Side chains at the interface of a minibinder and a phage tail protein

The target was a phage tail protein from Aurantimonadaceae.

Target sequence: MSSFMIATFTPPDNPSPGTTETHEPKVIRADFGDGYTQAAPAGLNSDRAEIEATWEILTPPERDQLVAFFTERGGFAPFYYRFPWHAEARKWTVERWSETLVVGSYHRINATFRESFTLAV

Starting binder sequence: SIEAYYSKFYNPKELKVYYKARKVVAAAGPSPLDQARALYEMILEYLKKPETRKGVRVILLVMLSAYEKASPEDKKKIAEMFEKVAAIEKALQ

Backbone model:
């Protein structure tokens, strides 16, 4: 069956210092009388990781590589990438990214990675 | 901190380069310009061999920290060093 292959992100280097991972588990809460509260996960895959990734000191070709990949994925198409502190690759989408000319010809790119739980694509 | 990030998330080769760059900064003294000049010389040595070229990224990150602390006048001088490195890297592609 021909499917859209889930691409693998191959950046020119590991993310730079300042990269952070955030979790905000989704929870259903019900309050009862007398201050009792029940809480449960909002569903399967209720904890979606979000990573603010930074690539510092990118040469123009390295910047072009990153921008081309993020542009081709369009913010909706998932891709595999294993961050250095993760045991395995996970699926991500990059919903937004930005770039700054830092010094000389070098660029910085910041990108927001959100974990994807889609079954395909 | 930068040290914590490299210690936790980078491979041993990158960490070794980072510590060497820290020693270069320490030996250069408190002037951001002098620190950047010393790091630039280290970068030039690392660019000579394919096996050390990947370490240049780590040294550039340390040099960026010196750039950010420098006076506006010294920032111009340090930016010239970054541009020279970028030109050499382009030529080595």
């Amino acid at each position: 069956m021909s499917s859209f292959m889930i691409a693998t992100f191959t950046p020119p280097d590991n993310p730079s210092p300042g990269t952070t991972e955030t979790h905000e588990p989704k929870v259903i809460r019900a309050d009862f009388g007398d201050g009792y509260t029940q809480a449960a996960p909002a569903g399967l895959n209720s904890d979606r990781a979000e990573i603010e990734a930074t690539w510092e000191i990118l040469t123009p070709p390295e910047r072009d590589q990153l921008v081309a990949f993020f542009t081709e994925r369009g913010g909706f198409a998932p891709f595999y990438y294993r961050f250095p502190w993760h045991a395995e690759a996970r699926k991500w989408t990059v919903e937004r990214w930005s770039e700054t000319l830092v010094v000389g010809s070098y660029h910085r790119i910041n990108a927001t990675f959100r974990e994807s739980f889609t079954l395909a694509v | 901190s930068i040290e914590a990030y490299y210690s936790k998330f980078y491979n041993p080769k990158e960490l070794k380069v980072y510590y060497k760059a820290r020693k270069v900064v320490a030996a250069a003294g408190p002037s951001p310009l002098d620190q950047a000049r010393a790091l630039y010389e280290m970068i030039l040595e690392y660019l000579k061999k394919p096996e050390t070229r990947k370490g240049v990224r780590v040294i550039l990150l340390v040099m960026l920290s010196a750039y950010e602390k420098a006076s506006p006048e010294d920032k111009k001088k340090i930016a010239e060093m970054f541009e020279k490195v970028a030109a050499i890297e382009k030529a080595l592609q």

All structures and outcomes described here were computed rather than measured, with binding predicted from a model's assessment of the interface.

The first mutant carried leucine in place of Tyr5, in the binder's first helix, and predicted binding was about the same as for the starting design. The tyrosine had hydrogen-bonded to the backbone of target Pro15 and Ser16 and rested against Ser16 and Pro17. Leucine made no lasting contact, but binder Phe9 settled onto target Ser16, Pro17 and Thr19, which may have offset the loss. The starting design remained the parent, the design on which further edits were made.

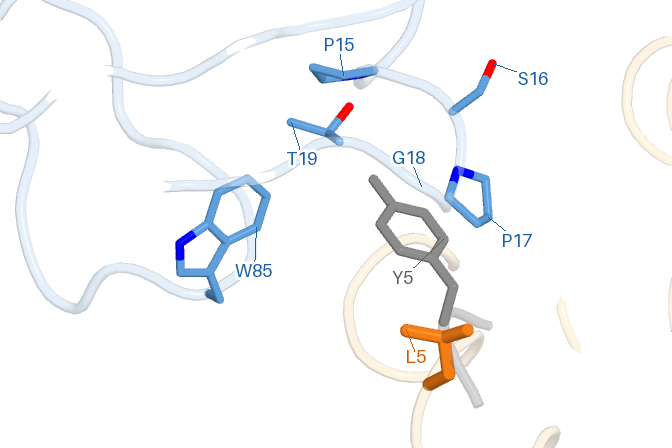
Leucine (orange) in place of binder Tyr5 (gray), with target residues in blue, including Pro15, Ser16 and Pro17. Dashes in these pictures mark polar contacts in a single prediction; the text counts only contacts that most of the models share.

Proline in place of Leu64, in the binder's fourth helix, was predicted to destabilize the complex severely. The leucine had lain against target Ile57 and Val102, whereas the mutant could not be placed on the target with any certainty. Proline lacks the backbone amide hydrogen that a helix uses for bonding, so it probably disturbed the helix as well as removing a hydrophobic contact. The edit was dropped.

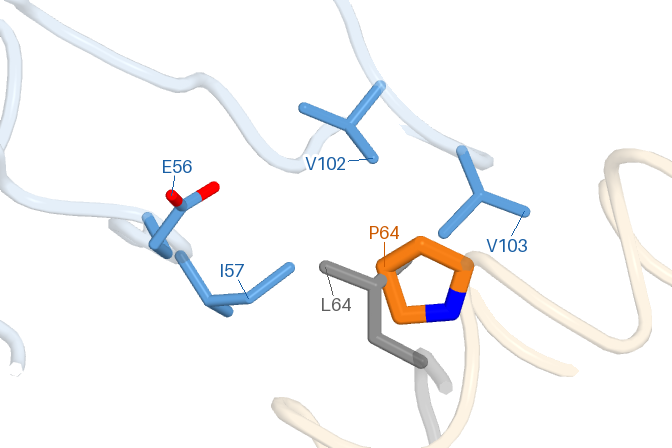
Proline in place of binder Leu64, with target Glu56, Ile57, Val102 and Val103.

With histidine in place of Glu83, in the binder's fifth helix, predicted binding hardly moved. Hydrogen bonds to target Ser105 gave way to packing against target Gly104, and binder Leu64 lost touch with target Val102. The glutamate's hydrogen bonds therefore seemed replaceable. The parent was retained.

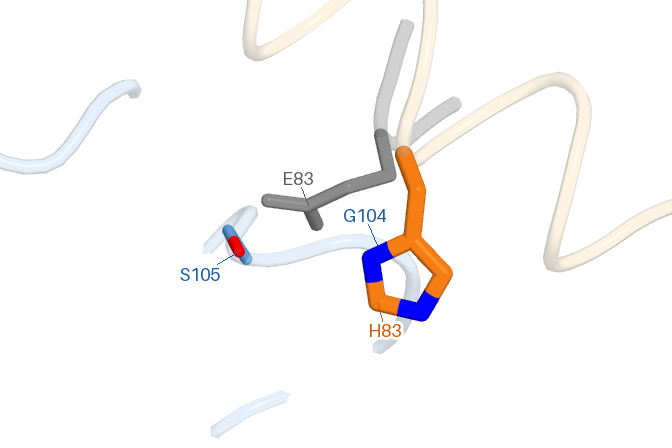
Histidine in place of binder Glu83, beside target Gly104 and Ser105.

Glutamate in place of Ala79, a turn earlier in the same helix, left the predicted stability essentially unchanged. Alanine had only grazed target Val103, while glutamate lay against Val103 and Gly104 and hydrogen-bonded to the Gly104 backbone. The cost of drawing a charged group partly out of water may have cancelled that gain, and the edit was not kept.

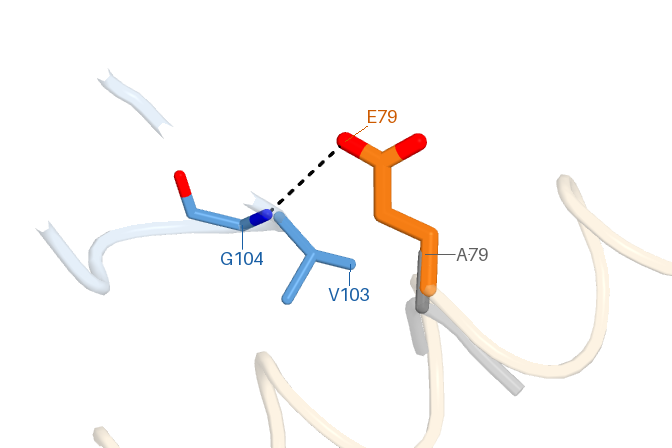
Glutamate in place of binder Ala79, beside target Val103 and Gly104.

The mutant with methionine in place of Tyr10, in the loop after the binder's first helix, was predicted to bind about as well as the parent. Tyrosine had touched target Asn14 and hydrogen-bonded to the Pro15 backbone, whereas methionine merely brushed target Pro17. Its neighbours appeared to compensate: binder Tyr5 moved its hydrogen bonding to the backbone of target Gly18, and binder Phe9 picked up target Ser16 and Pro17. The parent stood.

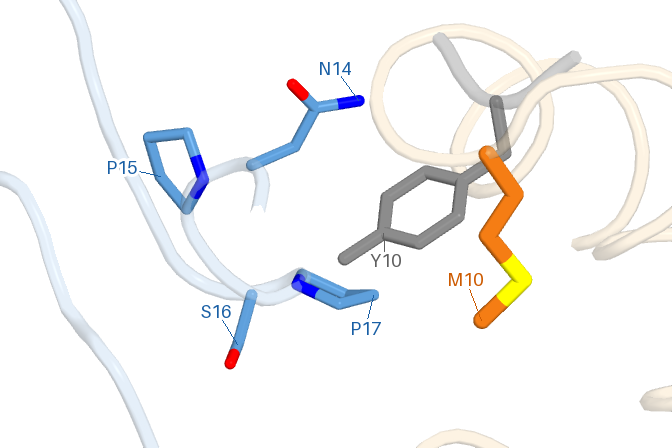
Methionine in place of binder Tyr10, with target Asn14 through Pro17.

Valine in place of binder Ala79 made no appreciable difference to predicted binding. It made fuller contact with target Val103 than alanine had, while binder Tyr5 lost its hydrogen bond to the backbone of target Ser16. Neither a charged nor a hydrophobic extension had paid off here, so alanine stayed.

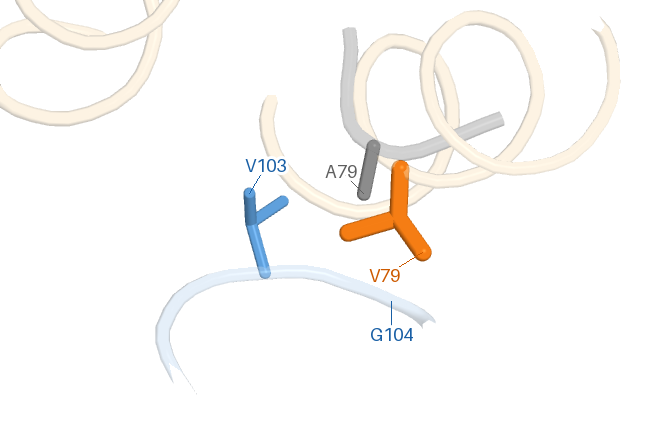
Valine in place of binder Ala79, with target Val103 and Gly104.

Lysine in place of Leu61, in the binder's fourth helix, was predicted to stabilize the complex. Leucine had leaned on target Glu56, whereas lysine formed a salt bridge with target Asp13 and lay along target Ile57. A hydrocarbon stem with a positive tip plausibly suited a site offering both a hydrophobic surface and an acid. In the binder's first helix, Lys8 gained contact with target Trp85, the Phe9 backbone hydrogen-bonded to target Asn14, and Tyr5 left target Pro15 and Ser16 for the Gly18 backbone. This mutant became the parent.

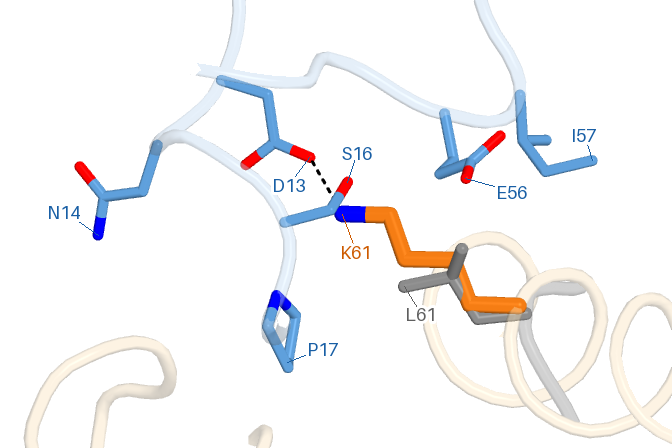
Lysine in place of binder Leu61, with target residues including Asp13, Glu56 and Ile57.

With glutamine in place of Glu89, in the binder's fifth helix, predicted binding was stronger. Both side chains hydrogen-bonded to target Tyr106, so that contact did not explain the difference. Farther away, binder Arg57 gained packing and a salt bridge with target Asp13, binder Lys61 gained a hydrogen bond to target Ser16, and binder Leu64 lost contact with target Glu56. Shedding a negative charge may have helped against a site bearing several acidic residues. The edit joined Lys61 in the parent.

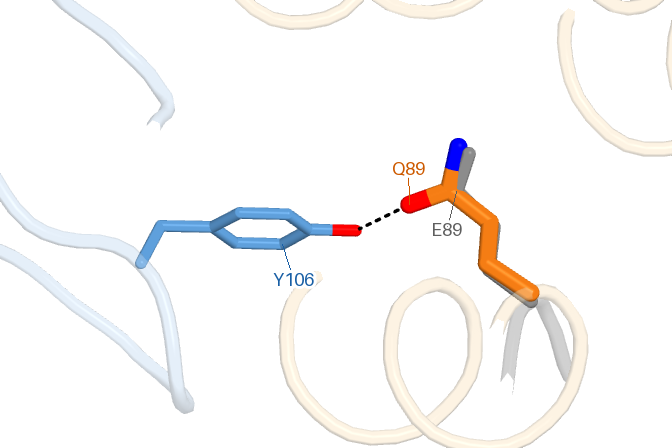
Glutamine in place of binder Glu89, beside target Tyr106.

Tyrosine in place of Leu60, in the binder's fourth helix, weakened predicted binding. It kept the leucine's contacts with target Ile57 and Tyr106, reached target Thr59 and hydrogen-bonded to target Glu62. Among other shifts, however, binder Arg57 lost its packing on target Ile57 and its hydrogen bond to that residue's backbone, and binder Lys61 let go of target Ser16. The larger ring seemed to win its contacts at its neighbours' expense, and leucine was retained.

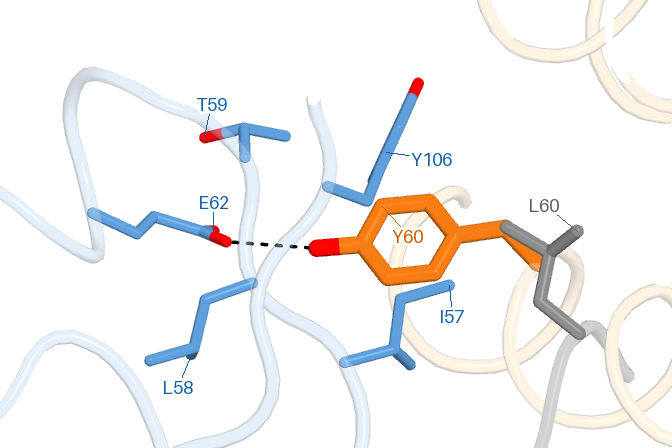
Tyrosine in place of binder Leu60, with target Ile57, Leu58, Thr59, Glu62 and Tyr106.

Glutamate in place of Ala27, in the binder's second helix, was predicted to be roughly neutral. Neither residue made any persistent contact with the target, consistent with a position outside the interface. The edit was not carried forward.

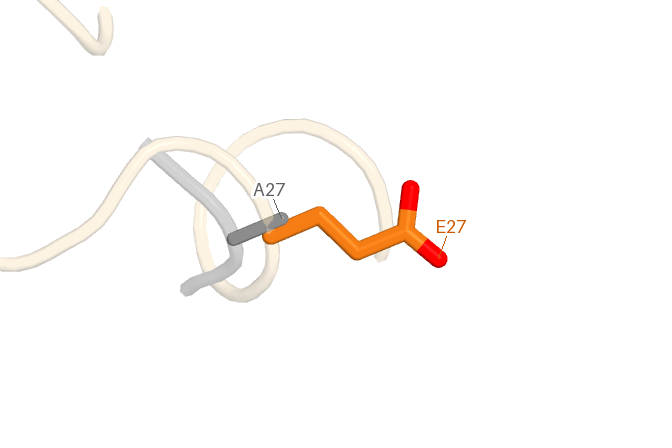
Glutamate in place of binder Ala27, with no target residue near enough to be drawn.

Aspartate in place of binder Glu83 left predicted binding much as it was. In this parent the glutamate only skimmed target Gly104, and the shorter acid made similarly faint contact with Gly104 and Ser105. As the histidine mutant had suggested, little seemed to depend on this side chain, and glutamate stayed.

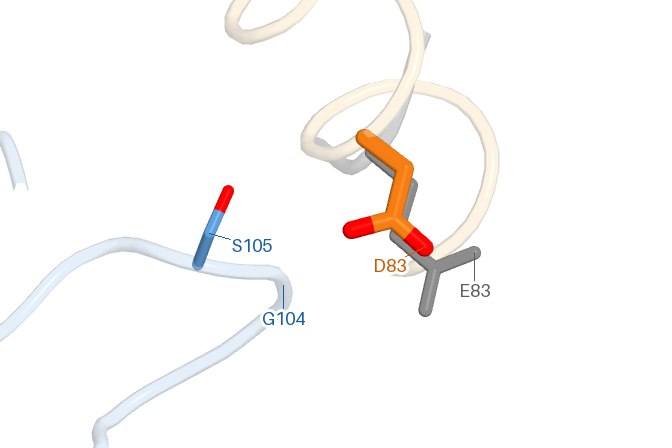
Aspartate in place of binder Glu83, with target Gly104 and Ser105.

Methionine in place of Phe9, in the binder's first helix, made predicted binding far weaker. The phenyl ring had sat against target Ser16, Pro17, Thr19 and Trp85. Methionine preserved the backbone hydrogen bond to target Asn14 and the contact with Trp85, but traded the rest for target Pro15. A slender, flexible chain apparently could not stand in for a broad, flat ring, despite being hydrophobic. The edit was discarded.

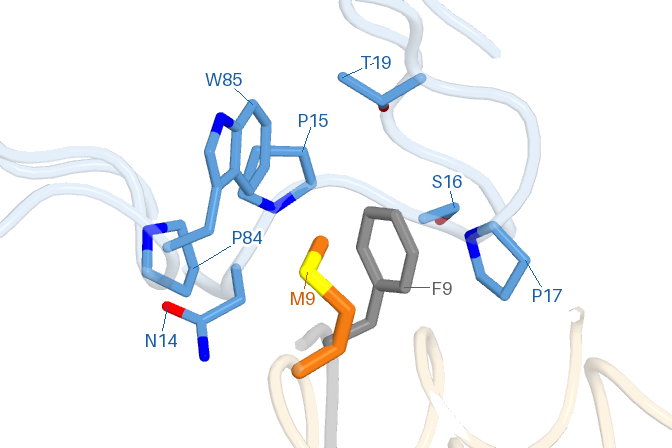
Methionine in place of binder Phe9, with target residues including Pro15, Pro17, Thr19 and Trp85.

Tyrosine in place of binder Phe9 was predicted to destabilize the complex, though less than methionine had. It retained the backbone hydrogen bond to target Asn14 and the packing on Ser16, Pro17 and Trp85, but lost target Thr19 and picked up Pro15. The added hydroxyl may have shifted the ring or been costly to bury. The parent kept its phenylalanine.

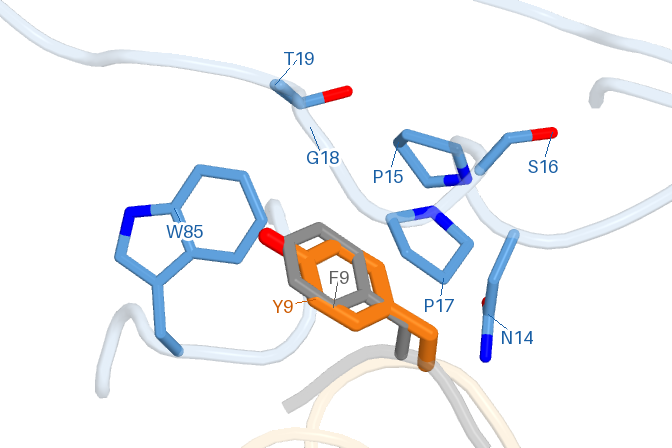
Tyrosine in place of binder Phe9, with target Asn14 through Thr19 and Trp85.

For the mutant with glycine in place of binder Phe9, predicted binding fell sharply. The ring's packing and the backbone hydrogen bond to target Asn14 vanished, leaving a glancing contact with target Pro15, and binder Tyr5 lost its bond to the backbone of target Gly18. Glycine may also have loosened the helix, but the methionine and tyrosine mutants pointed to the fit of the phenyl ring as the common factor. This edit was also set aside.

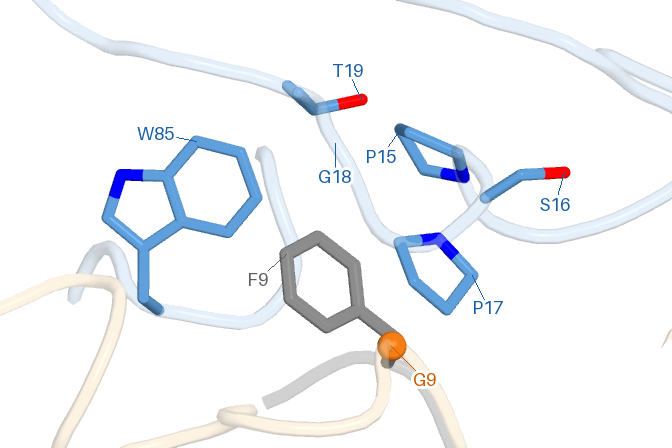
Glycine in place of binder Phe9, with target Pro15 through Thr19 and Trp85.

Leucine in place of binder Gln89 gave predicted binding on a par with the parent's. The hydrogen bond to target Tyr106 disappeared, and leucine scarcely reached that residue. Since uncharged residues served about equally with or without the bond, the earlier gain here probably came from removing the glutamate's charge. Glutamine remained.

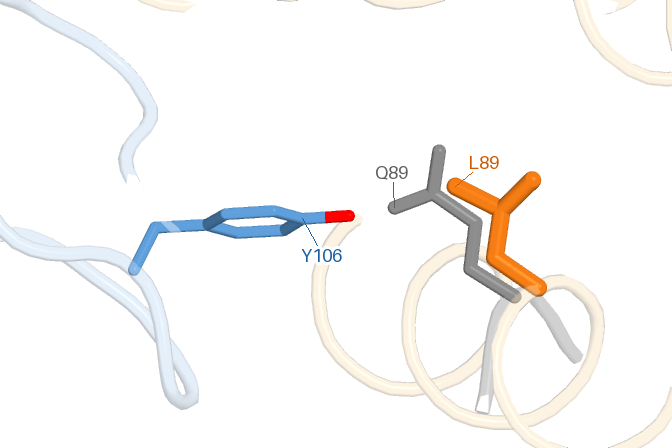
Leucine in place of binder Gln89, beside target Tyr106.

Methionine in place of Phe82, in the binder's fifth helix, was predicted to stabilize the complex. Both side chains rested on target Val103 and Tyr106, and the differences lay in the binder's fourth helix. There Leu64 exchanged target Val102 for Glu56 and Leu101, and binder Tyr67 also reached target Leu101. The more pliable methionine may have let that helix settle better against the target's strands. This mutant became the parent.

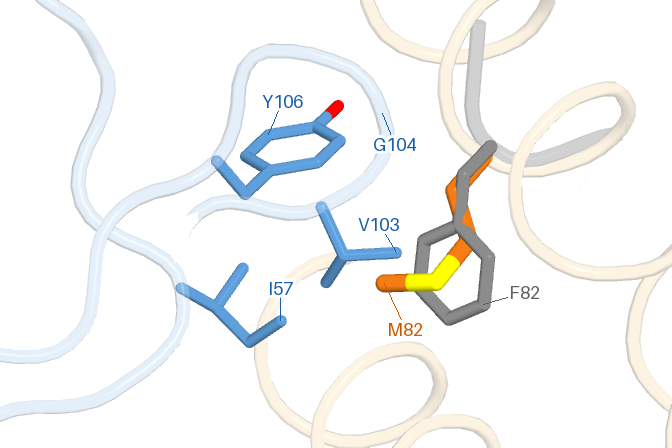
Methionine in place of binder Phe82, with target Ile57, Val103, Gly104 and Tyr106.

The best design overall thus carried lysine in place of Leu61, methionine in place of Phe82 and glutamine in place of Glu89. Its interface was modelled with confidence, and its predicted binding was far stronger than that of the starting design.

Final binder sequence: SIEAYYSKFYNPKELKVYYKARKVVAAAGPSPLDQARALYEMILEYLKKPETRKGVRVILKVMLSAYEKASPEDKKKIAEMMEKVAAIQKALQ

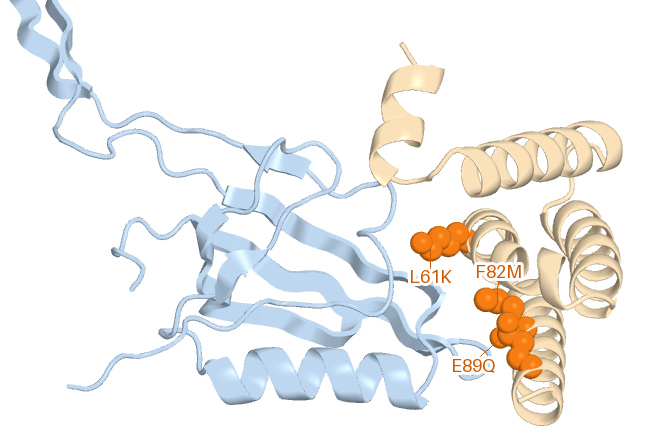
The whole final complex, with the target pale blue, the binder pale orange and the side chains that differ from the start as orange spheres.

Against this target, the predictions favored phenylalanine at binder position 9, lying on target Ser16, Pro17, Thr19 and Trp85. In the binder's fourth helix they favored leucines at 60 and 64 against target Ile57, and a long, positive side chain at 61 to meet target Asp13. Binder Arg57 formed salt bridges with target Asp13 and Glu62, as did binder Glu68 with target Arg108, although neither binder residue was edited. Near target Val103 and Tyr106, the preference was for flexible, hydrophobic methionine at binder position 82 and an uncharged residue at 89.

The edits tried at binder positions 5, 10, 27, 79 and 83 made little predicted difference, even when they added or removed hydrogen bonds. The predictions disfavored proline at 64, the bulk of tyrosine at 60, a negative charge at 89, and every replacement tried for Phe9, even one as similar as tyrosine.